# Shaping a minibinder for an Aha1-like domain

The target is the Activator of Hsp90 ATPase homologue 1/2-like C-terminal domain-containing protein.

Target sequence: MTIDMRMTRQLPATPEEVFDAYTDAEKQKIWFSILDEQPGIVEIEVDLRVGGQQTAVWGPGPDTLFRETQTFLEIDRPHRLVTESTGSSPDGMSMTTRIEVTFEEKDGGTLMTVAQSGFPVPEVRDFFVGEVWVGAFDRLEAYVTRGKASADV

Starting binder sequence: PREKMTKLFRLLRKLMRVPRDLRNGDPTPYSIEEVRELLEEAKERYDELQEEKAENSGDDSDDDEELNWILFFLKIYIFILEALFPRVEERYSQ

Predicted structure:
Amino acid sequence: MTIDMRMTRQLPATPEEVFDAYTDAEKQKIWFSILDEQPGIVEIEVDLRVGGQQTAVWGPGPDTLFRETQTFLEIDRPHRLVTESTGSSPDGMSMTTRIEVTFEEKDGGTLMTVAQSGFPVPEVRDFFVGEVWVGAFDRLEAYVTRGKASADV
Amino acid sequence: PREKMTKLFRLLRKLMRVPRDLRNGDPTPYSIEEVRELLEEAKERYDELQEEKAENSGDDSDDDEELNWILFFLKIYIFILEALFPRVEERYSQ
């Protein structure tokens, strides 16, 4: 038995727009933020193919950088994405979970569903549900809303 | 171990709150002393967990996964608080 979570968010954009905002390096630089006053992604690369990787390097300075790697296991653009997510620190520690994201057309927009599995204990899963993914959904929603309006102008 | 995990999650929830409140455009609800204490507590717990991990010296990944996730989030939020701390300190020095 694994320790898992599943969350959904209705987003006011097409599945292609949401998928691309979620996977595109230049768009992630805009919406993915730890601090609203421009904490930086130092590097991000996305090789969006099965067996490819997304890598991100970020932090407040060159001596304080974190690495996050997601390996793409399945890609069915624009509707489904499966990754193996590993986070690394300068100390060489890594942690691995599996993330499935789906993007279904609904009510003129997209119902985005995140399912993440392999948490070590229920408390870590509850932290991801209540803090990490809620924040990511909020920021992604703001991005696709604003980006869509800008593109229309 | 369960009591330790509960305390660690309580700490992480507090660590998350400072940046979230700043994103909402409100001055933090925390005093400068509370932020300093929170940062110091986070560093102490991180060092404790790293020592505990080193004492388990084996390559036993099953026992390490729980600690690895907590270490990962602690490290991230320690550096976030250190980046925020001068800005919080400036606001409260007025």

None of these binders has been made or tested, and all structures and outcomes are computed.

## Step 1: Tyr46Phe, Phe72Ala and Lys75Ala

This variant is predicted to bind less avidly than the starting design, our baseline. The mutations remove a hydroxyl from binder helix 2, and an aromatic ring and a positive charge from helix 3. Neither design docks reliably, so contacts cannot explain the decline. The baseline stands.

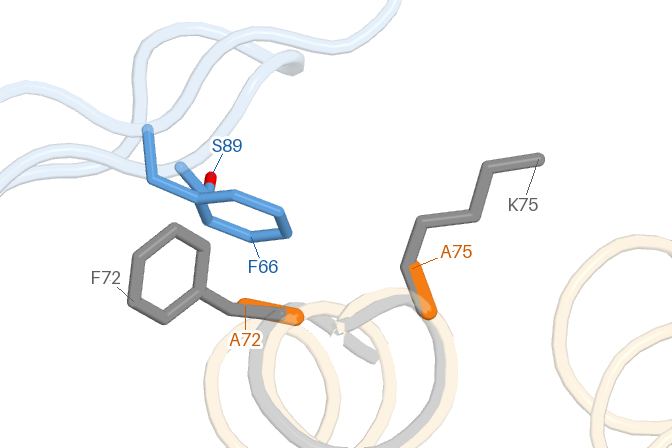
Phe72Ala and Lys75Ala near target Phe66 and Ser89, with the old binder laid onto the new pose, old side chains gray, new ones orange and target residues blue. In every panel, a dashed line is a polar contact in that particular model; the text counts only contacts that most of the models share.

## Step 2: Glu65Tyr, Asn68Phe and Phe79Val

Put simply, these mutations are predicted to make the binder stick less tightly. Helix 3 trades two polar side chains for aromatic ones and loses a ring farther along. There is still no dependable pose to interpret, and the mutations are dropped.

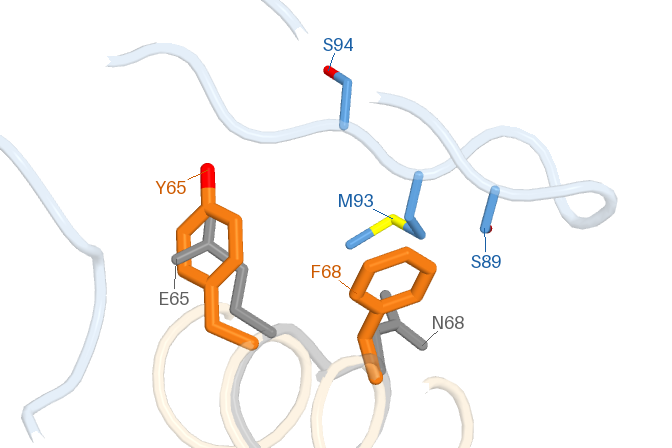
Asn68Phe and Glu65Tyr near target Ser89, Met93 and Ser94, with the old binder laid onto the new pose.

## Step 3: Arg23Gln and Phe73Trp

The computed binding outlook for this pair is negative. Helix 1 loses a positive charge and helix 3 gains a larger ring, but with the docking unresolved, the cause is unknown. The starting design remains the baseline.

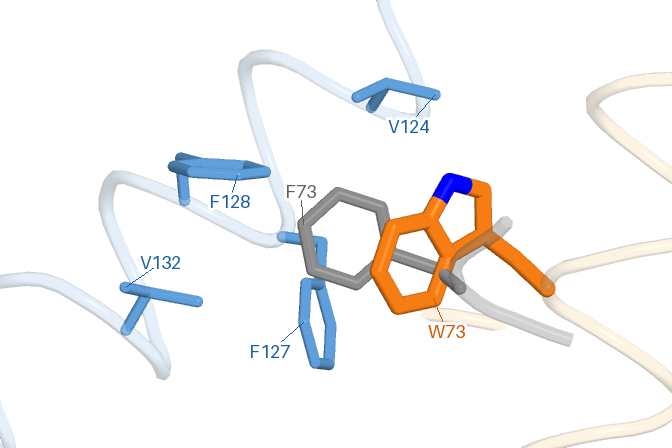
Phe73Trp near target Val124, Phe127, Phe128 and Val132.

## Step 4: Glu66Ala and Lys75His

Adding these helix 3 mutations is expected to make binding much tighter. A well-defined pose emerges, in which Ala66 rests against target Val121 and His75 against target Phe66 and Pro90. Both sites are nonpolar, so they plausibly suit a methyl group and a mostly neutral ring better than long, charged side chains. The credit cannot be divided, and the pair enters the baseline.

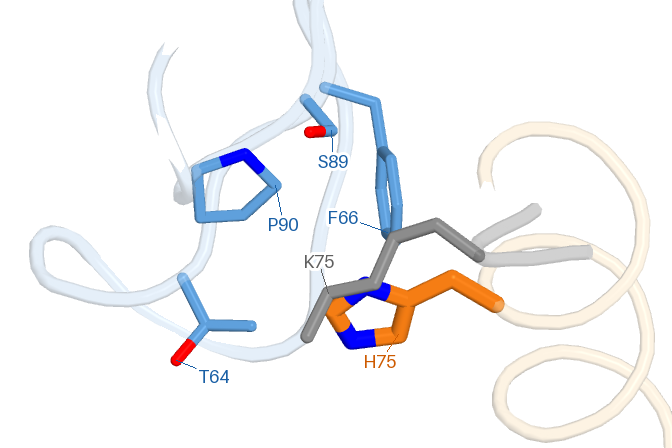
Lys75His among target Thr64, Phe66, Ser89 and Pro90.

## Step 5: Arg13Glu, Asp63Tyr and Glu65Tyr

This variant is predicted to bind far less avidly than the baseline. On helix 1, Arg13 lies against target Phe127 and forms a salt bridge with Glu131; glutamate instead brings like charges together, a plausible penalty. On helix 3, Tyr63 loses the aspartate's faint contact with target Val121, while Tyr65 extends its packing from Pro120 to Ser94 and Met95.

Binder Lys53 gains a salt bridge to target Asp91, but Tyr46 and Gln50 lose their hydrogen bonds to it, and Ala66 leaves target Val121. The baseline is kept.

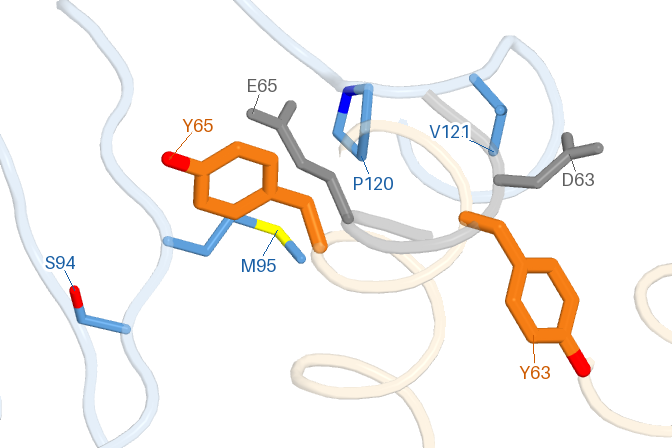
Glu65Tyr and Asp63Tyr near target Ser94, Met95, Pro120 and Val121.

## Step 6: Trp69Tyr and Phe73Asp

These helix 3 mutations are predicted to make the binder stick more tightly. Tyr69 keeps the tryptophan's contacts with target Met95, Val124 and Phe128, and exchanges Pro120 for Phe127. Asp73 only grazes Phe127, giving up the phenylalanine's packing against that residue, Phe128 and Val132.

Elsewhere, binder Lys53 and Glu65 gain hydrogen bonds to the target backbone at Asp91 and Thr96, respectively, while contacts with target Met93 are lost. The smaller ring at 69 may let the binder settle differently, but the gain is no evidence that aspartate suits a hydrophobic patch. Both mutations are carried forward.

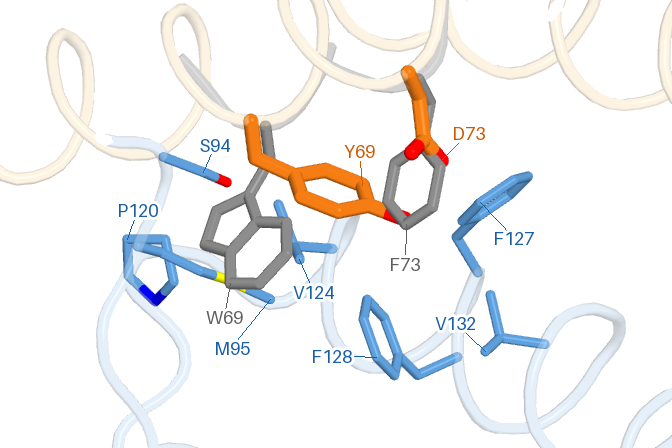
Trp69Tyr and Phe73Asp beside target Met95, Val124, Phe127, Phe128 and Val132.

## Step 7: Phe9Tyr and Ile76Val

The predicted binding outlook is strongly negative. In the baseline, Phe9 on helix 1 packs against target Glu123, Val124 and Phe127, and Ile76 on helix 3 against target Trp58 and Phe66. The variant has no reliable pose. An added hydroxyl or a missing methyl group could each disturb a close hydrophobic fit, and neither is kept.

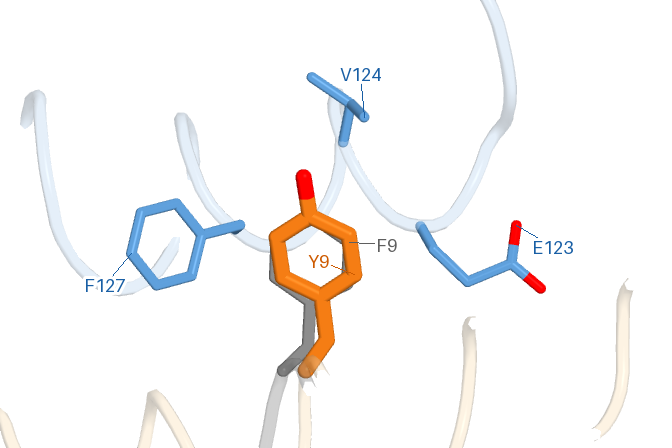
Phe9Tyr beside target Glu123, Val124 and Phe127.

## Step 8: Arg23Lys and Lys53Leu

Adding this pair is expected to leave binding about the same. On helix 1, Lys23 preserves the arginine's salt bridge to target Asp36 and hydrogen bond to the Ser33 backbone. It sheds both the packing on target Arg139 and the proximity to that positive charge and Arg146. On helix 2, Leu53 loses the backbone hydrogen bond to target Asp91, which appears dispensable. The baseline is unchanged.

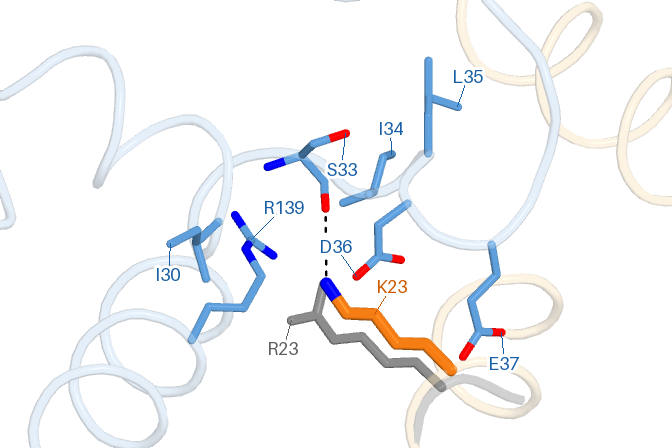
Arg23Lys near target Ser33, Asp36 and Arg139.

## Step 9: Phe9Glu and Tyr69His

This variant is predicted to bind far less avidly than the baseline, and no longer docks convincingly. The original rings, on helices 1 and 3, both cover target Val124 and Phe127. Glutamate would put a charge on that nonpolar surface, close to target Glu123, and histidine offers a smaller, more polar ring. Either could be costly, and both are discarded.

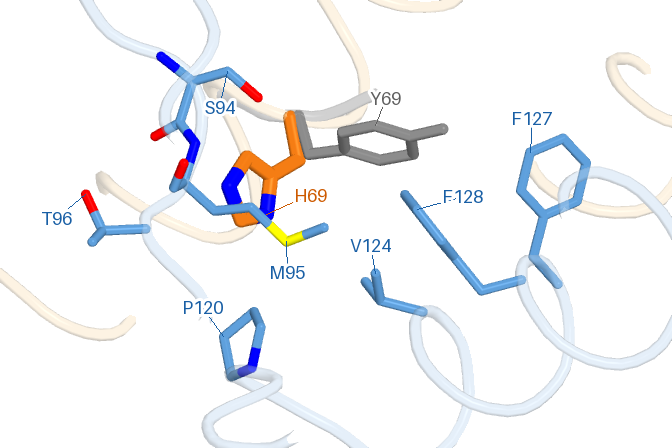
Tyr69His near target Met95, Val124, Phe127 and Phe128, with the variant laid onto the earlier design's pose.

## Step 10: Met5His and Lys53His

The prediction is that these mutations make the binder stick much less tightly. Met5 on helix 1 normally lies against target Val121 and Glu123, and Lys53 on helix 2 reaches the Asp91 backbone. Since leucine is tolerated at 53, loss of the flexible, nonpolar methionine is the stronger suspect, though the variant's uncertain pose cannot confirm this. The baseline stays.

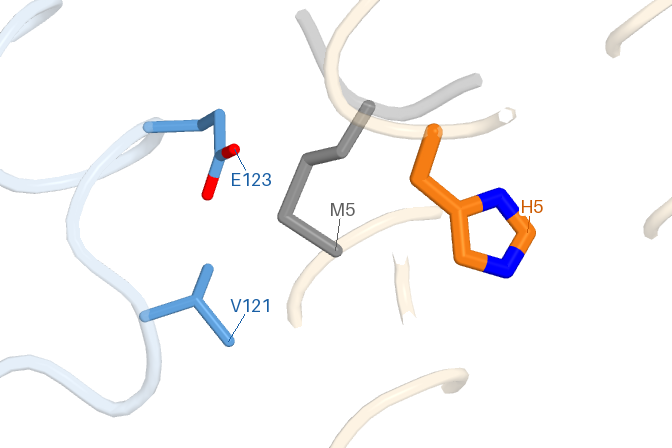
Met5His beside target Val121 and Glu123.

## Step 11: Arg23Lys and Phe72Met

The modelled binding outlook here is neutral. Lys23 again holds target Ser33 and Asp36. On helix 3, Met72 keeps the phenylalanine's contacts with target Ser88 and Ser89 but loses Gly87 and Ser94, suggesting that a ring is optional here. Binder Asn68 gains a hydrogen bond to the target backbone at Met93 as Glu65 loses its own at Thr96. Neither mutation is adopted.

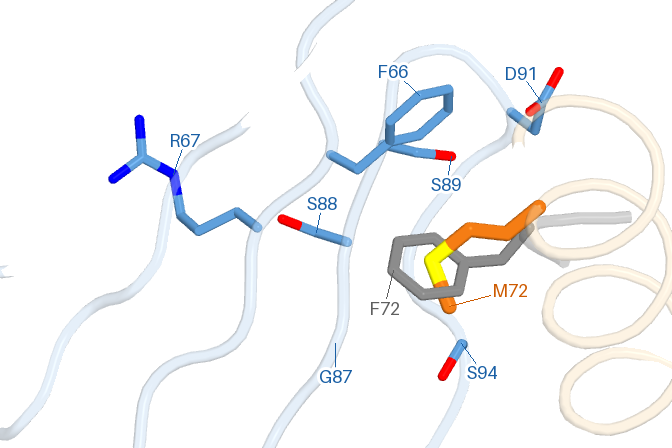
Phe72Met near target Gly87, Ser88, Ser89 and Ser94.

## Step 12: Glu65Ile and Leu84Phe

These helix 3 mutations are expected to make little difference to binding. Ile65 retains packing on target Met95 and Pro120 but cannot hydrogen-bond to Thr96, and Phe84 meets target Leu35 just as leucine does. Binder Met5 loses contact with target Glu123, and Arg23 its salt bridge to Asp36. The added hydrophobicity reaches no new partner, and the baseline stands.

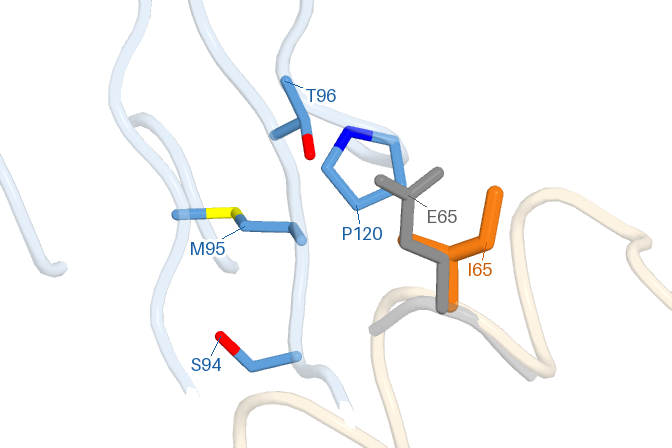
Glu65Ile beside target Ser94, Met95, Thr96 and Pro120.

## Step 13: Gln50Asn and Ala83Met

This variant is predicted to bind about as well as the baseline. The shorter Asn50 on helix 2 only brushes target Asp91, to which glutamine forms a hydrogen bond. Met83 on helix 3 rests on target Pro39, as alanine does. Both sites seem tolerant, unless their effects cancel, and neither mutation is retained.

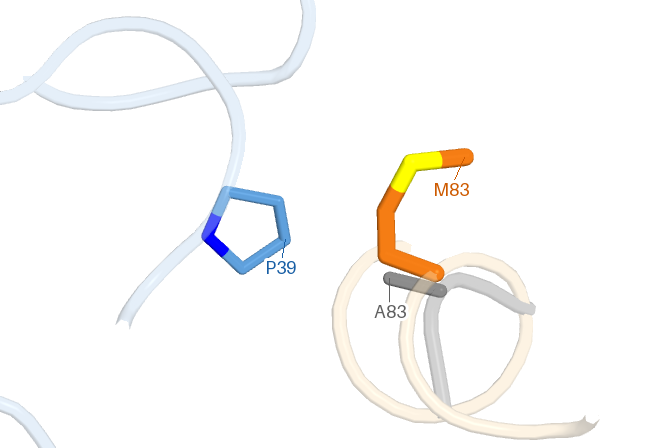
Ala83Met beside target Pro39.

## Step 14: Phe9Met, Tyr46Trp and Tyr69Thr

Together, these mutations are expected to make the binder stick far less tightly. Positions 9 and 69 lose the rings that cover target Val124 and Phe127, while position 46, on helix 2, loses the hydroxyl suited to hydrogen bonding with target Asp91. No dependable pose remains. Poorer hydrophobic coverage is a reasonable explanation, though tryptophan's bulk may contribute. The baseline is kept.

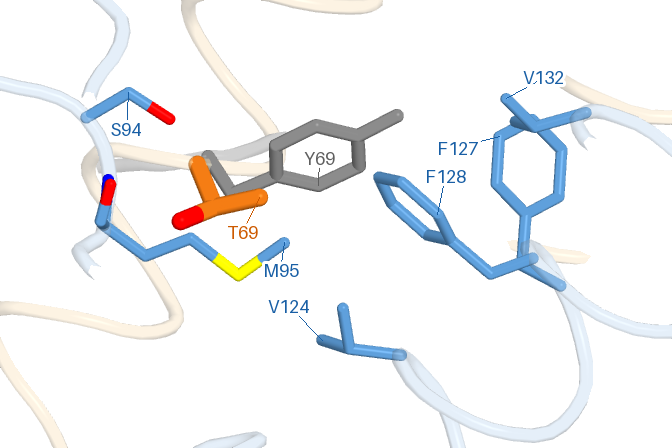
Tyr69Thr near target Met95, Val124, Phe127 and Phe128, with the variant laid onto the earlier design's pose.

## Step 15: Leu71Val and Asp73Asn

The computed binding outlook for these helix 3 mutations is negative. Val71 packs on target Asp91, which leucine only skims, while Asn73 loses the aspartate's slight contact with Phe127. Binder Arg87 gains a salt bridge to target Glu37. These contacts do not account for the decline, and the pair is dropped.

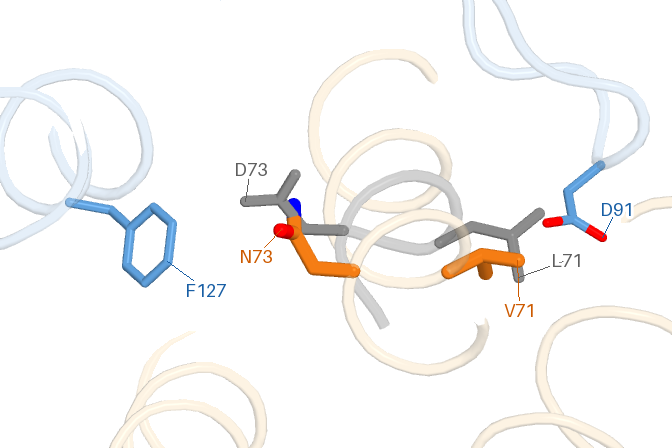
Leu71Val and Asp73Asn near target Asp91 and Phe127.

## Step 16: Arg23Tyr, Lys53Tyr and Phe79Ile

Adding these mutations is expected to make binding much weaker. Tyrosine cannot reproduce the salt bridge from Arg23 to target Asp36, and it replaces the lysine that bonds to the Asp91 backbone. On helix 3, isoleucine removes a broad ring that spans target Pro39, Gly59, Pro60 and Phe66. With the pose now undefined, the cause cannot be assigned, and the baseline stays.

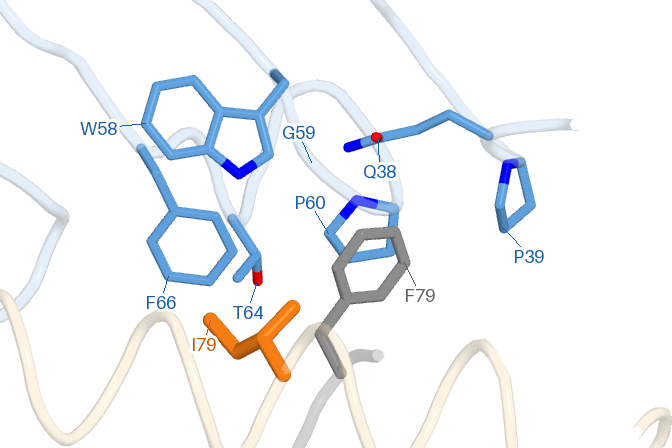
Phe79Ile near target Pro39, Gly59, Pro60 and Phe66, with the variant laid onto the earlier design's pose.

## Step 17: Met16Ala, Glu65Gln and Asp73Tyr

This variant is predicted to bind more avidly than the baseline. On helix 3, Tyr73 packs against target Phe127, Phe128 and Val132, which aspartate leaves largely uncovered. Gln65 keeps target Pro120 but loses Met95 and the Thr96 hydrogen bond. On helix 1, Ala16 keeps target Glu131 and withdraws from Phe127, perhaps making room for the new ring.

Binder Asn68 now meets target Met93 and Met95, and Tyr69 shifts from Phe127 to Pro120. Arg13 loses its salt bridge and Lys53 its hydrogen bond. Restored aromatic packing plausibly outweighs these losses, although no mutation is isolated. All three are carried forward.

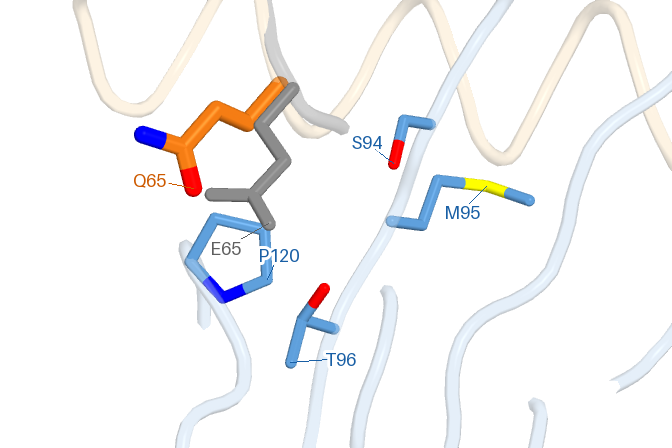
Glu65Gln beside target Ser94, Met95, Thr96 and Pro120.

## The resulting design

The best design carries Met16Ala, Glu65Gln, Glu66Ala, Trp69Tyr, Phe73Tyr and Lys75His relative to the start. It has a well-defined modelled interface and is predicted to bind far better.

Final sequence: PREKMTKLFRLLRKLARVPRDLRNGDPTPYSIEEVRELLEEAKERYDELQEEKAENSGDDSDDDQALNYILFYLHIYIFILEALFPRVEERYSQ

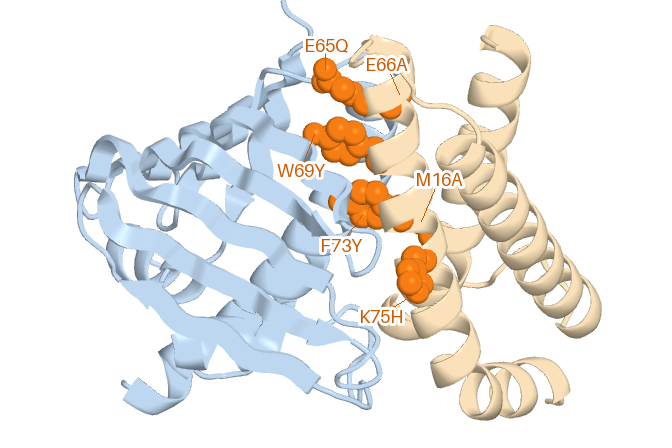
The whole final complex, with the target pale blue, the binder pale orange and side chains that differ from the start as orange spheres.

## What the target wants

The predictions favor aromatic side chains at binder positions 9, 69 and 73, over the target's helical patch of Val124, Phe127, Phe128 and Val132. They also favor nonpolar cover for target Trp58, Pro60 and Phe66, supplied by binder Ile76 and Phe79, with His75 alongside and a small Ala66 against target Val121.

Around this core, the favored arrangement gives acidic target residues polar partners. Binder Arg2 pairs with Glu123, Arg20 with Glu131 and Arg23 with Asp36, a role lysine can also fill. Binder Tyr46 and Gln50 hydrogen-bond to target Asp91.

The predictions argue against replacing Phe9 or Met5, shrinking Tyr69, placing an acid opposite target Glu131, or restoring the charged pair at 66 and 75. Extra bulk at 83 and 84 shows no benefit. Because mutations always come in groups, these preferences remain inferences about individual positions.